Minibinder variants against a Bacteroides DUF4252 domain-containing protein

Target sequence: MKTTKKYPVWGVLMLCSLFFLAGCNSDGKLRESLTEYVNDMKHQYFPSGKFVFDENVTDMNFGKITIEMLSGLRDEGLITYTVLENQGSIYAVDVNITEEGLKYAKKVDENLYSVSLHTEKIDKILEKEFNEDTGIGLCHYSTVYDEVTPFGKIIMGIKSGDVCNEKTNKTVKKIDGVWQAEWPSWKEQKKEK

Starting binder, 63 residues: MKKITPEQYEENEDELRAEAEKHKDDPEPVFTFTLPDGTKYAVVLEPDGEPGEFYYYIIQLLD

The site lies mostly on target strands and loops. The binder's strands cover target Y45, F51, F62 and L112, its C-terminal end pairs with the backbone of target K50 and V52, and its N-terminus reaches target I90. All structures and binding outcomes here are computed, and none has been measured. Each mutant is built from the best design so far, the incumbent, and edit positions always refer to the binder.

D to P at position 25 brings a steep decline in predicted affinity from the starting design. The loop aspartate only grazes target K190 and K191, and the mutant has no reliable pose. With so little contact to lose, proline's restricted backbone is the likelier cause.

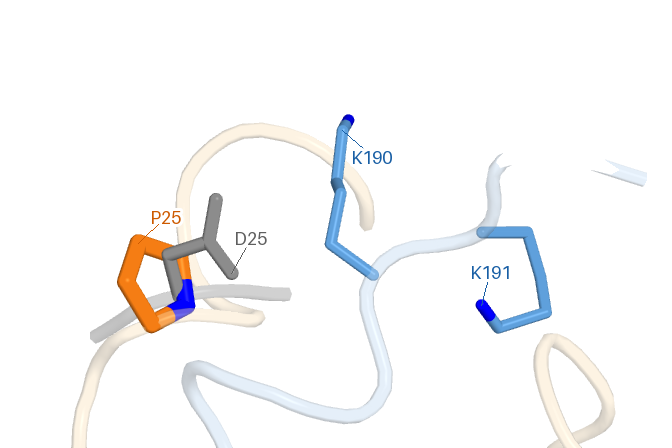
D to P at position 25, with the old side chain gray, the new one orange, and target K190 and K191 blue. Dashes in these pictures mark polar contacts in a single prediction; the text follows the consensus of the predictions, so the two can differ.

The predicted binding outcome for E to F at position 28 with F to M at position 54 is a loss. Binder E28 forms a salt bridge with target K106 and a hydrogen bond with Y45, while binder F54 has no steady contact. The mutant cannot be placed with confidence. Phenylalanine cannot supply those polar bonds, though either edit could be responsible.

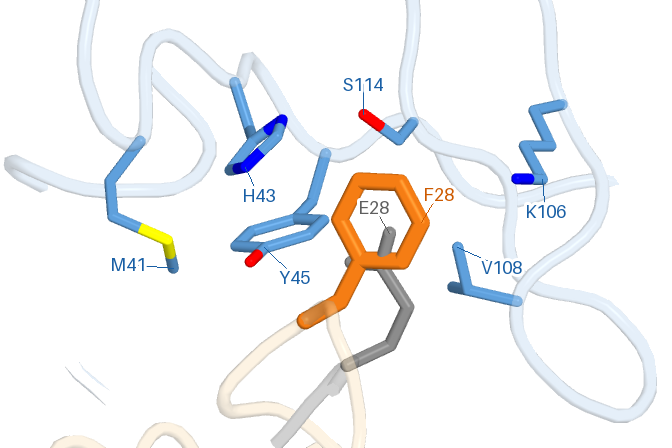
E to F at position 28, near target Y45, K106 and V108.

Against the incumbent, I to M at position 59 is predicted to leave a far poorer binder. The isoleucine, on the third strand, rests against target F51 and F62, and methionine yields no dependable complex. This aromatic patch may need a compact, branched side chain.

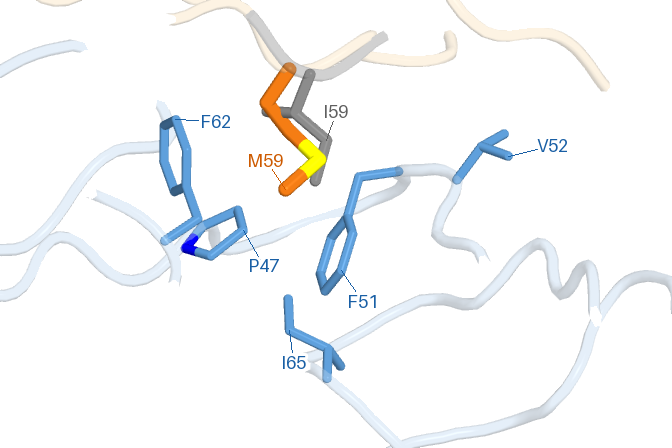
I to M at position 59, among target P47, F51, V52, F62 and I65.

The mutant with V to A at position 44 is modelled as the stronger binder and becomes the incumbent. On the second strand, valine touches target Y45, N61 and F62, whereas alanine keeps only Y45. Binder I58 and Q60 gain packing with target M60 and V52, respectively, and binder T32 loses its hydrogen bond to target D109. The smaller side chain may let the third strand settle closer.

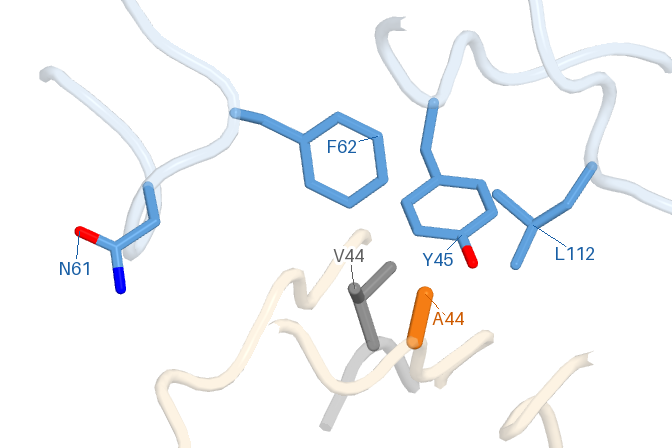
V to A at position 44, with target Y45, N61, F62 and L112.

I to V at position 58 makes no real departure in predicted affinity, so the incumbent stays. Both residues lie against target M60, and valine adds a backbone hydrogen bond to it. Contacts lost elsewhere, with target N61, W186 and K190, may offset that bond.

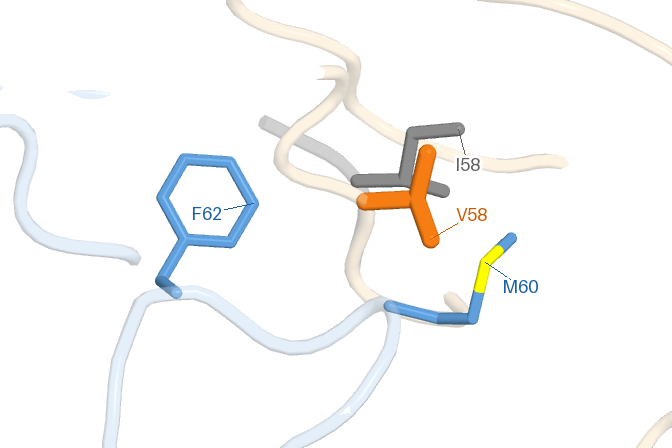
I to V at position 58, beside target M60 and F62.

For V to M at position 43, the computed outcome against the incumbent is a loss. This second-strand valine only brushes target L112, and methionine adds an equally faint touch on F62. Binder E28 comes away from target V108, so the longer side chain may shift the fit without adding useful packing.

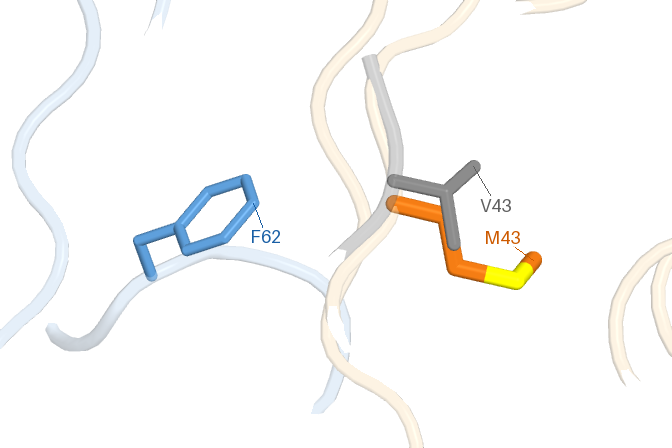
V to M at position 43, near target F62.

Q to L at position 60 is predicted to leave binding about unchanged and is not kept. Either residue packs against target V52 and shares a backbone hydrogen bond with it, suggesting that strand pairing matters more here than the side chain. Elsewhere, contacts appear with target D109 and F62 and disappear with W186 and K190.

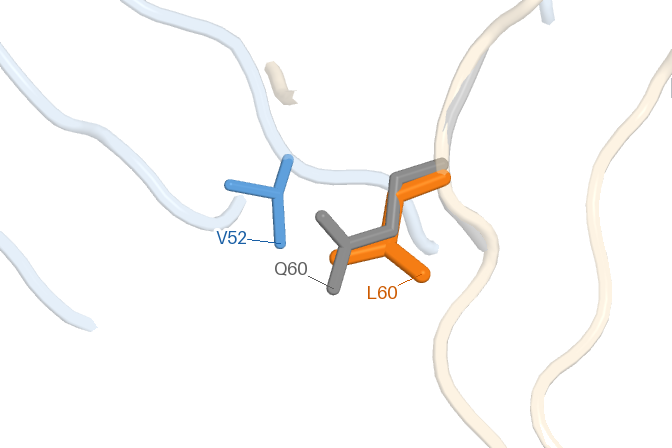
Q to L at position 60, beside target V52.

The mutant with D to N at position 25 is expected to bind about as well as the incumbent, which stays. The aspartate now lies against target K190. Asparagine has no lasting contact, and binder D26 also loses its backbone hydrogen bond to K190. Both the charge and these contacts appear dispensable.

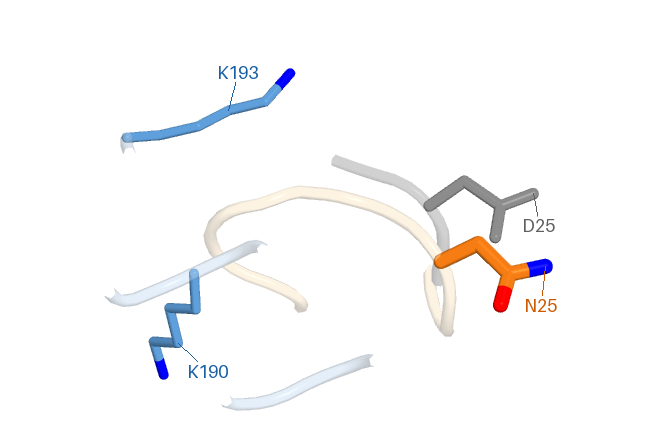
D to N at position 25, near target K190 and K193.

L to W at position 61 with L to N at position 62 sends predicted affinity sharply below the incumbent's. Binder L61 touches target N111, while L62 packs against target K50 and V52 and pairs with the K50 backbone. No trustworthy pose emerges. Added bulk at 61, lost hydrophobic surface at 62, or both could explain this.

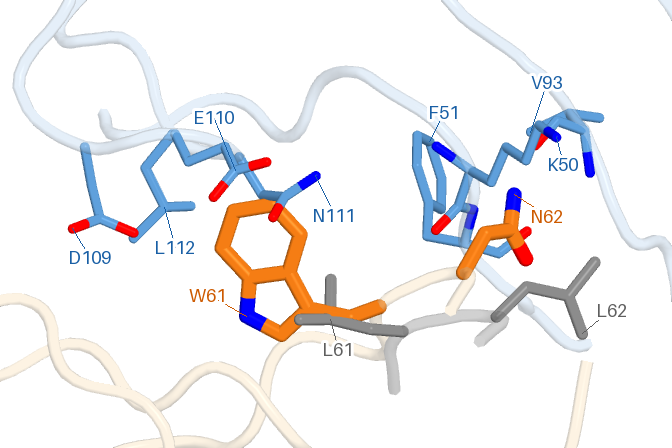
L to W at position 61 and L to N at position 62, overlaid on the earlier pose near target K50, F51 and N111.

The modelled binding outcome for D to H at position 25 with A to W at position 42 is a heavy loss. Binder D25 meets target K190, and A42, on the binder's second strand, meets target L112. The mutant's placement is uncertain. Tryptophan may not fit where alanine does, but its effect cannot be separated from the histidine's.

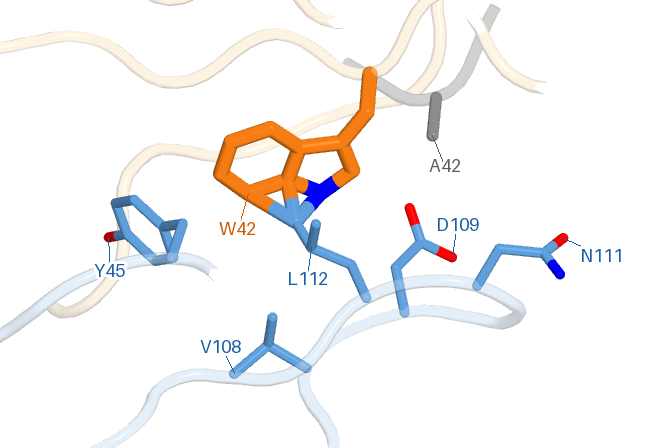
A to W at position 42, with target Y45, V108, D109, N111 and L112.

Against the incumbent, L to G at position 62 is predicted to give a much poorer binder, with no reliable pose. Glycine could still form the backbone bond to target K50, but has no side chain to lay against K50 and V52. Lost packing and a looser tail are plausible causes.

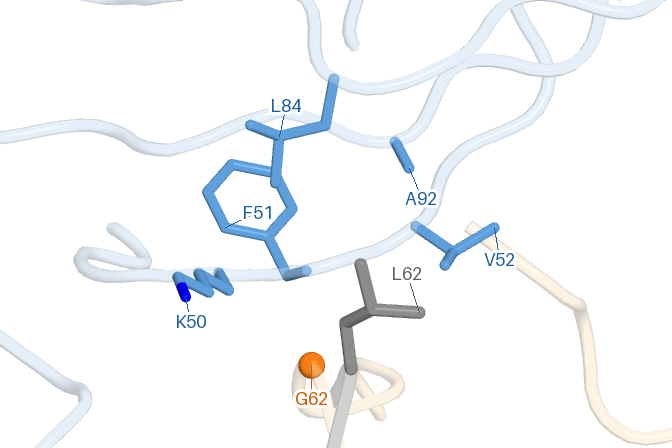
L to G at position 62, overlaid on the earlier pose near target K50, F51, V52 and A92.

The mutant with T to W at position 32 is computed to be far weaker. This first-strand threonine now only skims target D109, and tryptophan gives no convincing complex. So faint a contact does not explain the drop, though crowding by the large ring might.

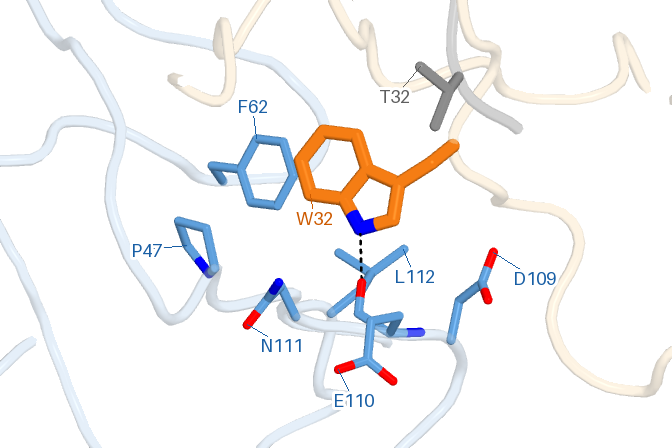
T to W at position 32, near target P47, F62, D109 and L112.

K to Y at position 3 brings a large improvement in predicted affinity and joins A44 in the incumbent. The lysine's salt bridge to target D59 gives way to tyrosine packing against V52, F53, D54 and I90. Binder M1 gains a backbone hydrogen bond to target E85, and binder P6 meets target D59 and F62, while binder D26 and Y57 lose contacts. The ring probably anchors the N-terminal loop better than a flexible charged side chain does.

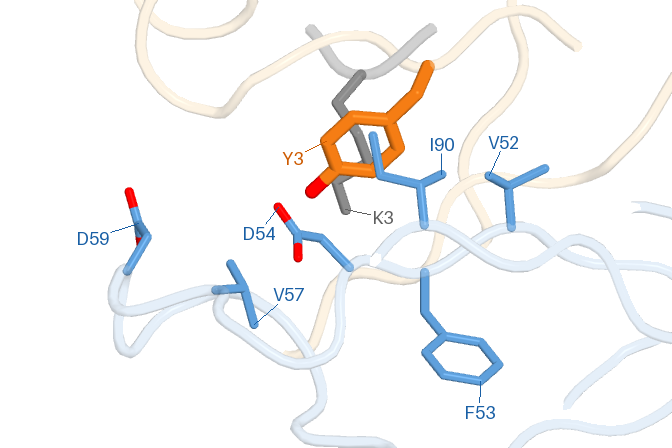
K to Y at position 3, among target V52, F53, D54, D59 and I90.

For L to Q at position 61, the predicted outcome is a large loss. The leucine rests against target N111, and the glutamine mutant cannot be placed reliably. Leucine's shape or nonpolar surface seems to matter, although this contact hardly accounts for the size of the effect.

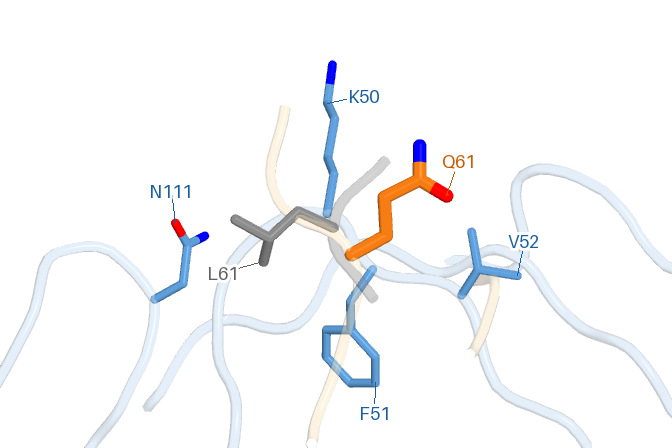
L to Q at position 61, overlaid on the earlier pose with target K50, F51, V52 and N111.

M to L at position 1 is expected to leave a poorer binder than the incumbent. Methionine lies across target E85, N86, Q87, I90, Y91 and A92. Leucine keeps much of this and adds V52, but stops packing against N86 and Q87, and the backbone hydrogen bond moves from E85 to Q87. Binder I58 also loses contact with target N61. An unbranched chain may follow this surface better.

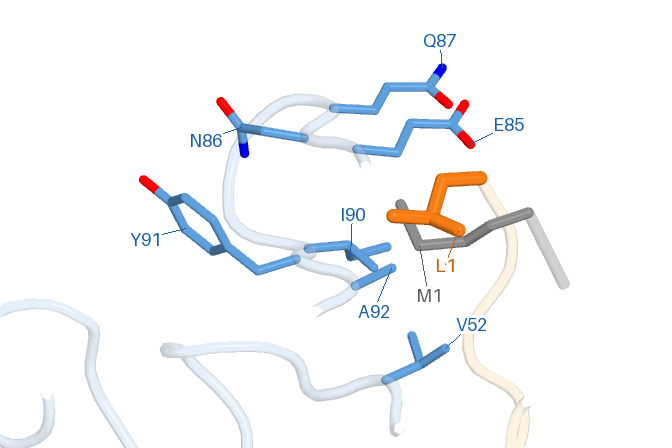
M to L at position 1, with target V52, E85, N86, Q87 and I90.

The mutant with Y to F at position 41 and D to T at position 48 is predicted to be the stronger binder, and both edits are kept. Neither old residue has a steady contact. On the second strand, F41 just reaches target F62, and loop residue T48 grazes target M41. Binder M1 and Y9 gain hydrogen bonds to target Q87 and N61, respectively, and binder I4 replaces P6 against target F62. The benefit may be indirect and cannot be assigned to either edit alone.

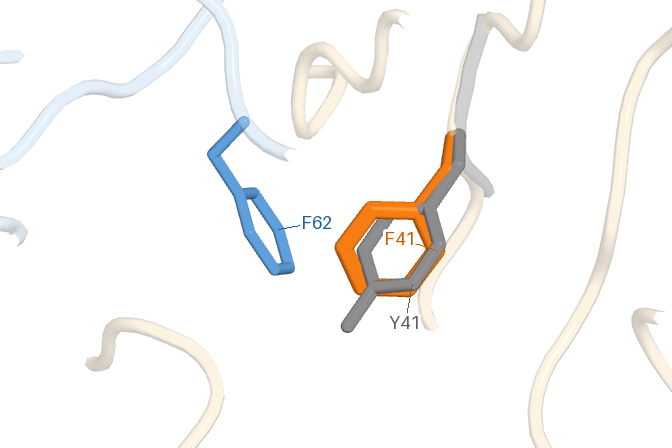
Y to F at position 41, near target F62.

The best design overall carries Y3, F41, A44 and T48 and is predicted to bind far better than the start: MKYITPEQYEENEDELRAEAEKHKDDPEPVFTFTLPDGTKFAVALEPTGEPGEFYYYIIQLLD

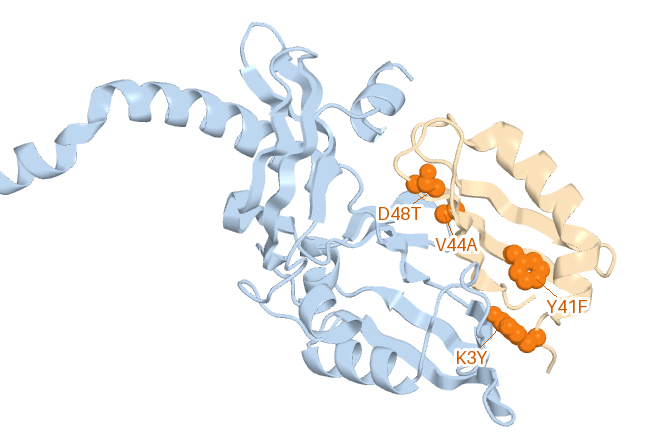
The final complex, with the target pale blue, the binder pale orange, and side chains that differ from the start as orange spheres.

The predictions favor a binder that pairs backbones with this target, through I58 with target N61 and G63, Q60 with target V52, and L62 with target K50. Around that pairing they favor branched hydrophobic side chains: isoleucine at 59, by target P47 and F51, and leucines at 61 and 62. At the N-terminus they prefer methionine at 1 and an aromatic tyrosine at 3, both against target V52 and I90. On the second strand, small alanines at 42 and 44 sit against target L112 and Y45, and binder F41 and T48 are favored as a pair.

Asparagine at 25, valine at 58 and leucine at 60 are tolerated without predicted benefit. The predictions argue against proline at 25, tryptophan at 32, methionine at 43 or 59, glutamine at 61 and glycine at 62. Large aromatics at 28, 42 and 61 are also suspect, though each appears only alongside another edit.